Mutating a minibinder against Dps

The target is Dps, a ferritin-like protein that protects DNA from oxidative damage.

Target sequence: MLVDKLKVVLANTFTMYMKTHGYHWNVIGSDFPQYHDFFGDLYAEVHGAVDDIAEQLRQINSFAPGSLQRMKELSELEEDDLVPNAAKMVVNLIAANDKVLLSLVECYEMAEEAKEYGLSNFLQDRITAHKKHGWMLKATAGQKS

Starting binder, 76 residues: SDEEEELESQLNPEDQKIFRELRREFREFMRARGFDGGSEAAREAFRAMMNLAREQFKFRKERREKQRERAAAAAQ

The binder meets a mostly helical surface with its second and third helices. On helix 2, L22 and E25 reach target K132, F26 lies against W135, and F29 rests on F38, M136 and A139. Loop residue F35 covers target A139 and Q143. Helix 3 runs from L52, beside target K131, K132 and W135, to R70, beside Y117. Nothing here is measured in the lab: structures and outcomes alike come from computational prediction.

Trial 1. The binder changes N to D at position 51 and L to F at position 52, in helix 3. N51 has no lasting target contact, while L52 touches target K131, K132 and W135. Predicted affinity is much higher, and this becomes the running best. F52 lies against target T128, K131 and K132, binder L22 gains W135, and D51 makes no consistent contact. The ring may suit the lysines' hydrocarbon stems, or the acid their charge; the pair does not separate these effects.

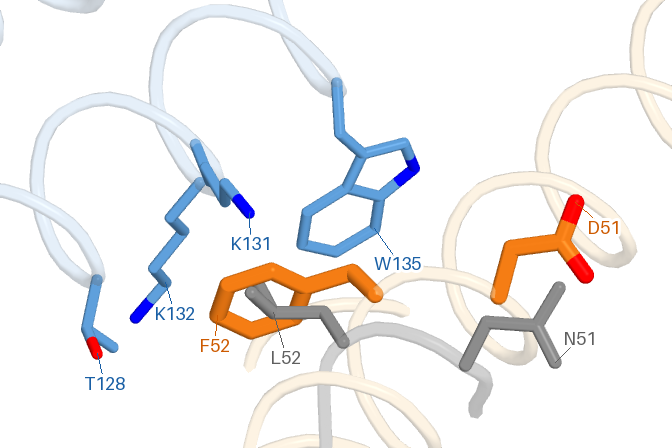
L52F and N51D with target T128, K131, K132 and W135, showing old side chains in gray, new ones in orange and target residues in blue. Here and below, any dashes link polar atoms that lie close in one sampled model; the text follows the consensus of the predictions, so the two can differ.

Trial 2. E to R at position 25 and E to K at position 55 replace acids that form salt bridges with target K132 and K131, respectively. The pair is predicted to impair binding severely and is discarded. The binder has no reliable placement, plausibly because positive side chains now face both lysines.

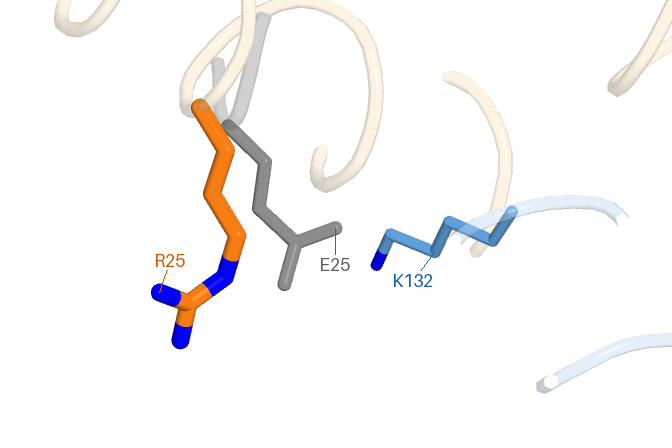
E25R near target K132, with the variant overlaid on the earlier design's pose.

Trial 3. The mutations are A to I at position 32, in helix 2, and Q to R at position 67, in helix 3. A32 only grazes target Q34, as Q67 does N121. Predicted affinity is far lower, so neither stays. I32 still grazes Q34 and R67 has no stable partner, which does little to explain the drop.

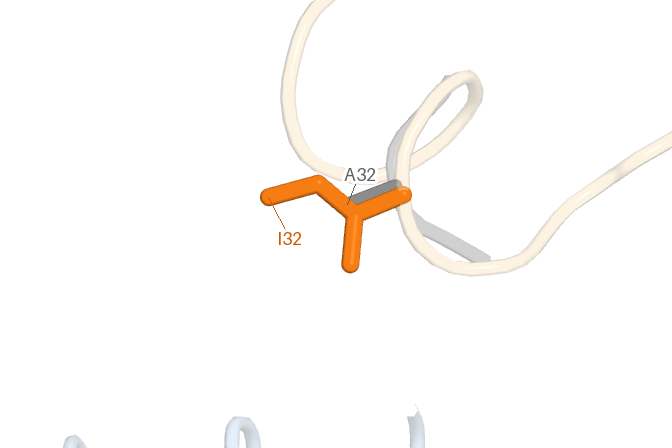
A32I, with no target residue close enough to be drawn.

Trial 4. Helix 3 takes A to K at position 45 and R to Y at position 70. A45 makes a backbone hydrogen bond to target W135; R70 pairs with E112 and leans on Y117. Modelled binding is much weaker, and the running best stands. No dependable pose emerges. Lysine may crowd a close approach, and tyrosine cannot supply the charge that matches E112.

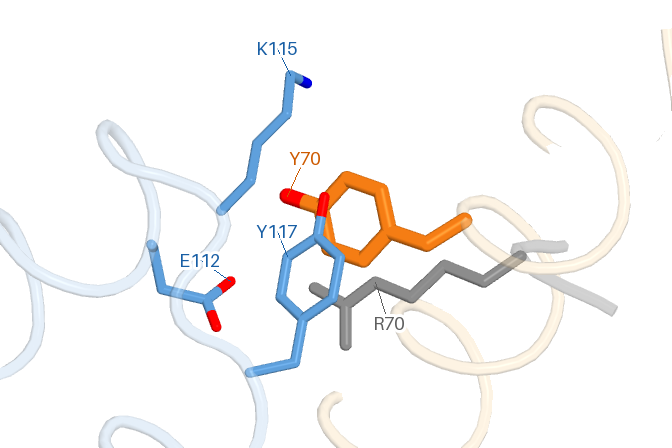
R70Y with target E112, K115 and Y117.

Trial 5. F to L at position 35 alters the loop residue touching target Q143, and F to Y at position 52 alters the ring against T128, K131 and K132. Predicted affinity falls sharply, and both are dropped. The binder's placement becomes uncertain. The added hydroxyl may be awkward to bury, but the loop mutation could equally be responsible.

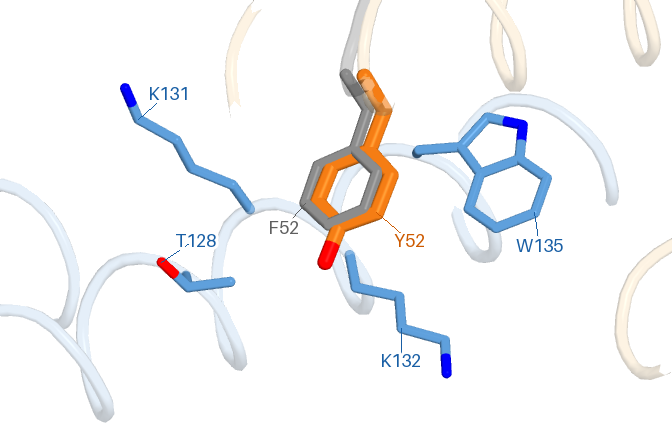
F52Y with target T128, K131, K132 and W135.

Trial 6. This trial combines E to T at position 25 with F to I at position 35. E25 forms a salt bridge with target K132, and F35 touches Q143. The pair is predicted to impair binding greatly and is set aside. With no trustworthy pose, the cause is unclear, though short, branched threonine may fit helix 2 poorly.

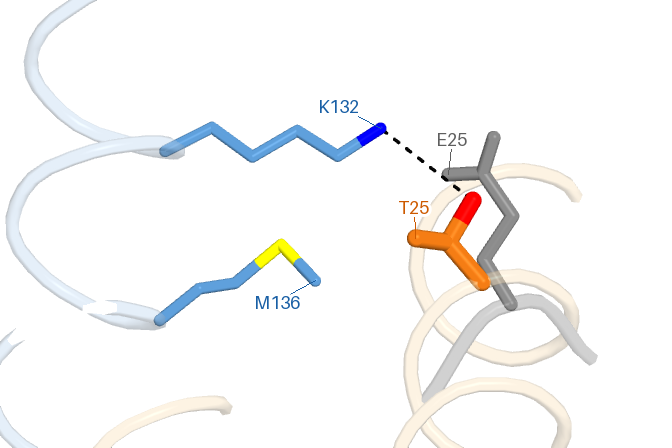
E25T with target K132 and M136.

Trial 7. F to Y at position 26 and A to P at position 48 change residues that touch target W135 from helices 2 and 3. Predicted affinity is much lower, leaving the running best unchanged. The model cannot place the binder with confidence. Proline lacks the backbone NH a helix needs and may distort helix 3, though the tyrosine could also contribute.

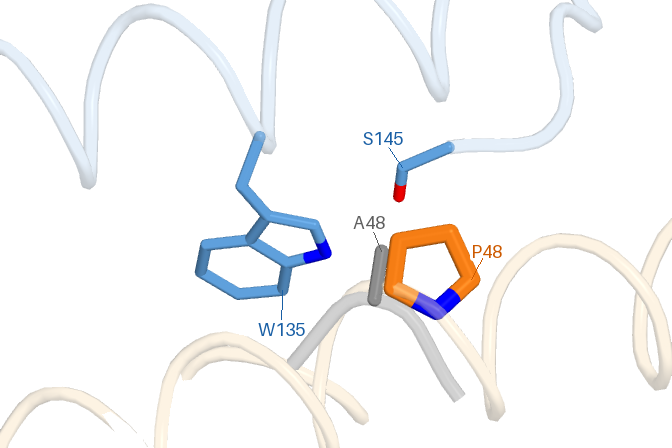
A48P with target W135 and S145.

Trial 8. The binder changes F to I at position 29 and E to D at position 55. F29 rests on target M136 and A139, while E55 lies along K131 and pairs with its charge. Computed binding weakens greatly, and neither is kept. I29 touches W135 and M136 but not A139, D55 only brushes K131, and binder R33 loses target F38. Isoleucine probably covers the nonpolar patch less well, and aspartate may offer the lysine stem too little surface.

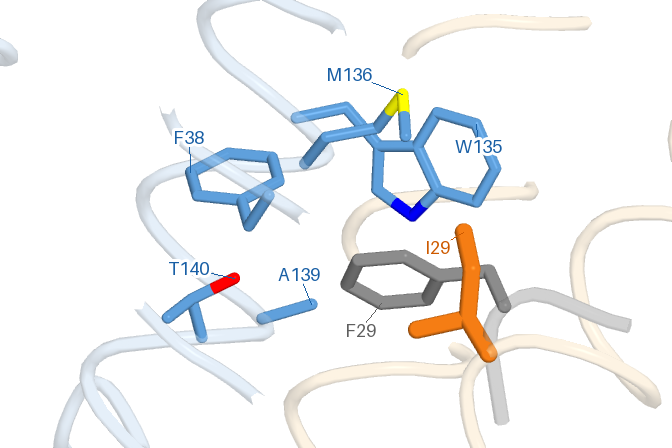
F29I with target F38, W135, M136, A139 and T140.

Trial 9. E to M at position 25 comes with K to F at position 66, in helix 3. E25 pairs with target K132; K66 hydrogen-bonds to Y108 and forms a salt bridge with E112. Predicted affinity drops steeply, and the pair is rejected. No convincing pose remains, perhaps because nonpolar side chains now face charged groups at both sites.

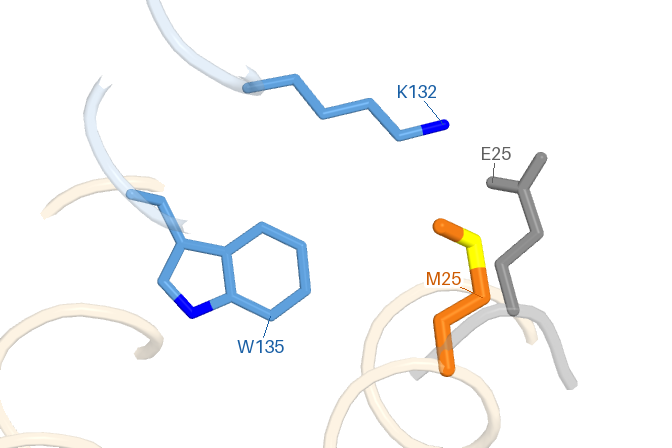
E25M with target K132 and W135.

Trial 10. The mutations are E to T at position 55 and K to R at position 66. E55 has its salt bridge to target K131, and K66 engages Y108 and E112. They are predicted to improve binding greatly, giving a new running best. T55 lies against K131 and hydrogen-bonds to it, while R66 keeps the E112 bridge and rests on Y117. Binder F29, M30 and R33 gain packing with target W135, A139 and Q143, respectively, although R33 loses F38 and the backbone hydrogen bonds involving R33 and A45 disappear. Threonine's methyl and hydroxyl may suit the lysine's stem and tip, and arginine's flat end the tyrosine ring, but neither mutation is isolated.

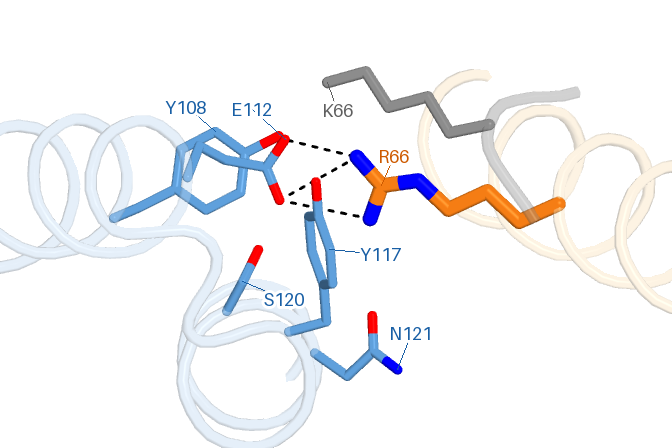
K66R with target Y108, E112, Y117, S120 and N121.

Trial 11. F to V at position 35 accompanies E to K at position 62, in helix 3. F35 now touches target A139 and G142, and E62 hydrogen-bonds to Q124. Predicted affinity is higher, and both mutations join the running best. V35 keeps G142, K62 forms a salt bridge with E112, and the backbone of binder R33 bonds to that of target K144. A further positive charge near E112 plausibly helps, and compact valine may let the loop settle.

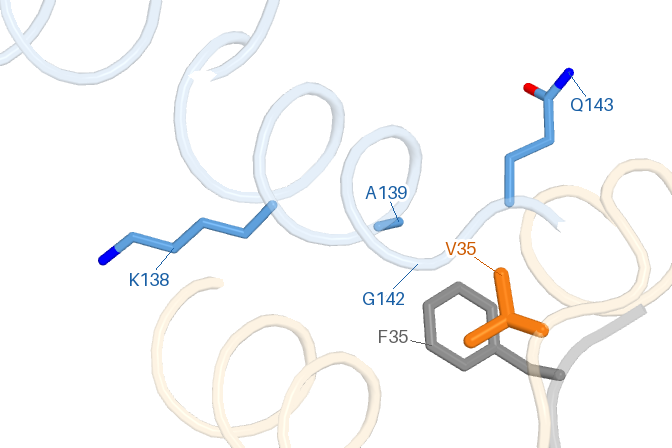
F35V with target K138, A139, G142 and Q143.

Trial 12. Helix 3 takes M to K at position 49 and D to L at position 51. M49 touches target W135, and D51 by now lies against K131 in a salt bridge. The pair is predicted to impair binding heavily and is not carried forward. The pose becomes unreliable. Adding a positive charge and removing a negative one probably both work against this lysine-rich surface.

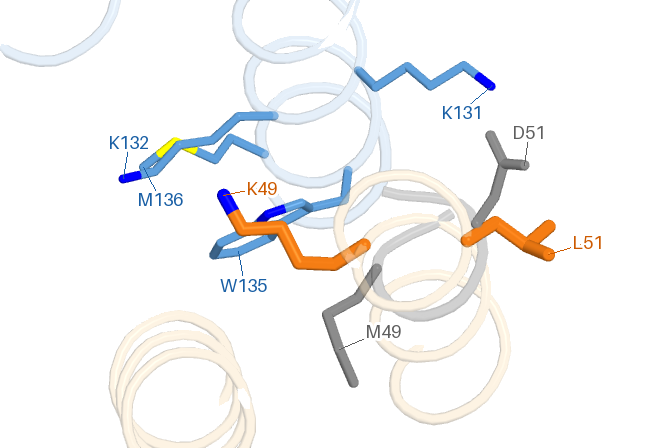
D51L and M49K with target K131, K132, W135 and M136, with the variant overlaid on the earlier design's pose.

Trial 13. The binder changes M to L at position 30 and F to G at position 52. M30 touches target A139, while F52 spans T128, K131, K132 and W135. Predicted affinity is about the same, and the running best is retained. L30 keeps A139, but G52 hardly reaches K131. Binder E25 and D51 lose packing with W135 and K131, and the R33 bond to K144 goes. The contacts do not explain this tolerance; the ring appears dispensable here, unless L30 compensates.

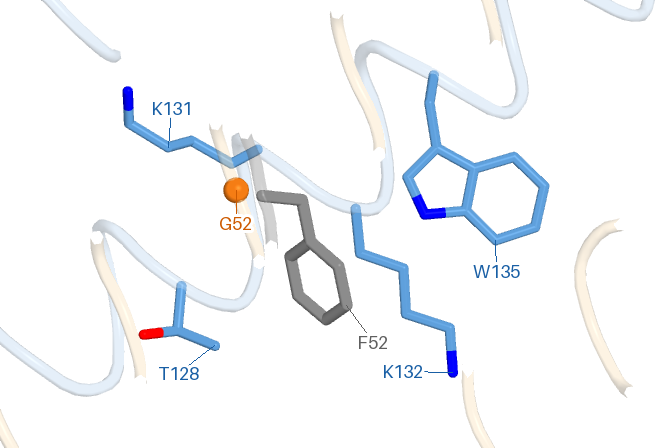
F52G with target T128, K131, K132 and W135.

Trial 14. A to K at position 45 is paired with A to G at position 48. A45 sits against target K138 and A139, and A48 against W135. Modelled affinity is far lower, so both alanines stay. K45 touches A139 and makes a backbone hydrogen bond to W135, which G48 only skims. Binder E25 and F29 lose W135, and F29 also loses F38. Lysine may be unwelcome beside K138, while glycine removes a methyl contact and may loosen the helix.

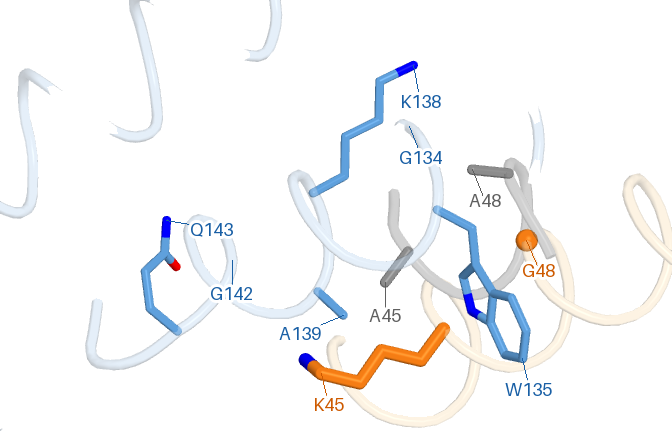
A45K and A48G with target G134, W135, K138, A139, G142 and Q143.

Trial 15. The mutations are R to L at position 33, in helix 2, and M to F at position 49. R33 touches target Q143 and bonds to K144 through its backbone; M49 touches W135. Predicted binding is essentially unchanged, and neither is adopted. L33 rests on A139 and Q143, and F49 on W135, which binder L22 and E25 no longer touch. Gains and losses may roughly cancel.

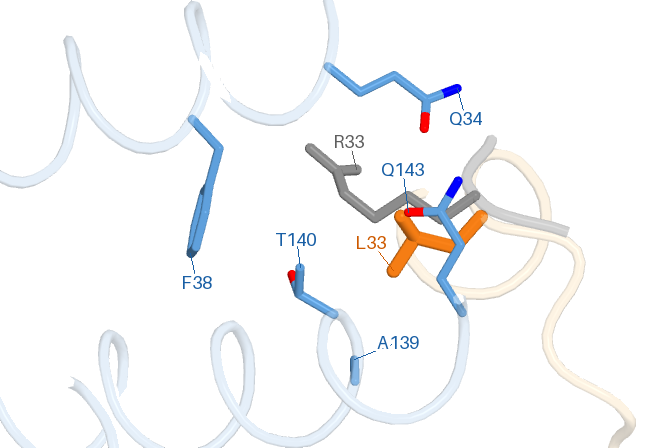
R33L with target Q34, F38, A139, T140 and Q143.

Trial 16. E to Q at position 25 comes with M to W at position 49. Both old residues touch target W135, and E25 also pairs with K132. Predicted affinity holds about level, and the running best remains. W49 lies against W135, Q25 only brushes it, and binder L22 loses it. The K132 bridge is gone, so it seems inessential here, although the larger ring could be offsetting its loss.

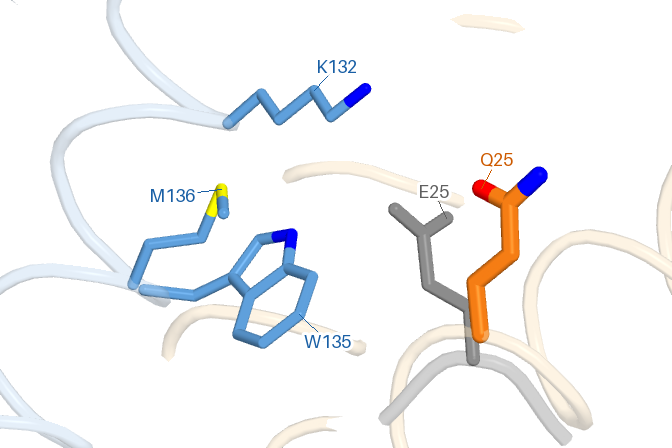
E25Q with target K132, W135 and M136.

Trial 17. The binder changes F to L at position 29 and R to Q at position 63, in helix 3. F29 covers target F38, W135, M136 and A139; R63 hydrogen-bonds to Q124 and the N121 backbone and forms a salt bridge with D125. The pair is predicted to impair binding and is dropped. L29 keeps only M136 and A139, Q63 bonds to N121 and Q124 without the bridge, and binder A45 loses K138. Lost aromatic contact, lost charge pairing or both could account for this.

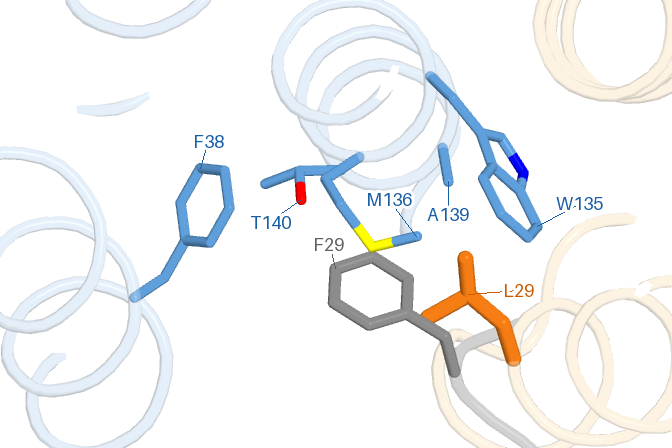
F29L with target F38, W135, M136, A139 and T140.

The best design overall comes from trial 11 and carries F35V, N51D, L52F, E55T, E62K and K66R. Its modelled interface is confident, and its predicted affinity is far higher than the starting design's.

Final sequence: SDEEEELESQLNPEDQKIFRELRREFREFMRARGVDGGSEAAREAFRAMMDFARTQFKFRKKRRERQRERAAAAAQ

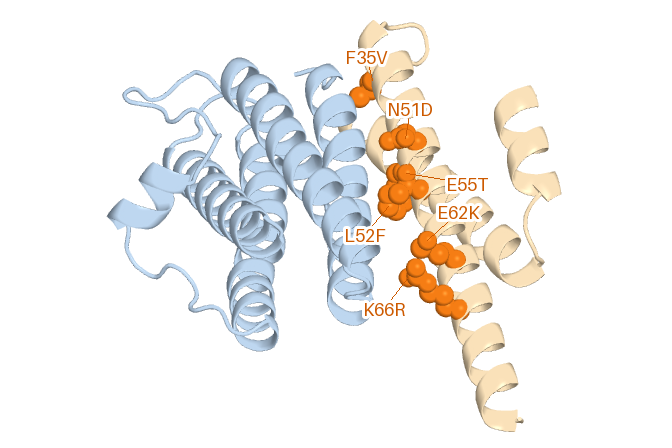
The whole final complex, with the target in pale blue, the binder in pale orange and side chains that differ from the start as orange spheres.

Mutations come in pairs throughout, so preferences at single positions are inferences. Around target W135, the predictions favor a largely nonpolar surface built from binder L22, F26, F29, A48 and M49. Position 29 does best with a ring that also reaches target F38, M136 and A139. Alanine suits the close approaches at 45 and 48, position 49 accepts methionine or a large aromatic, and compact valine fits the loop at 35.

Facing target K131 and K132, the predictions favor acidic or neutral polar binder residues: E or Q at 25, D at 51 and T at 55. F52 covers this patch, although a design with glycine there fares similarly. Farther along helix 3 they favor positive charge, with K62 and R66 at target E112, R66 also against Y117, and R63 at D125.

The predictions argue against positive side chains at binder positions 25, 45, 49 and 55, proline or glycine at 48, smaller aliphatic residues at 29, and giving up the basic residues that face the target's acids.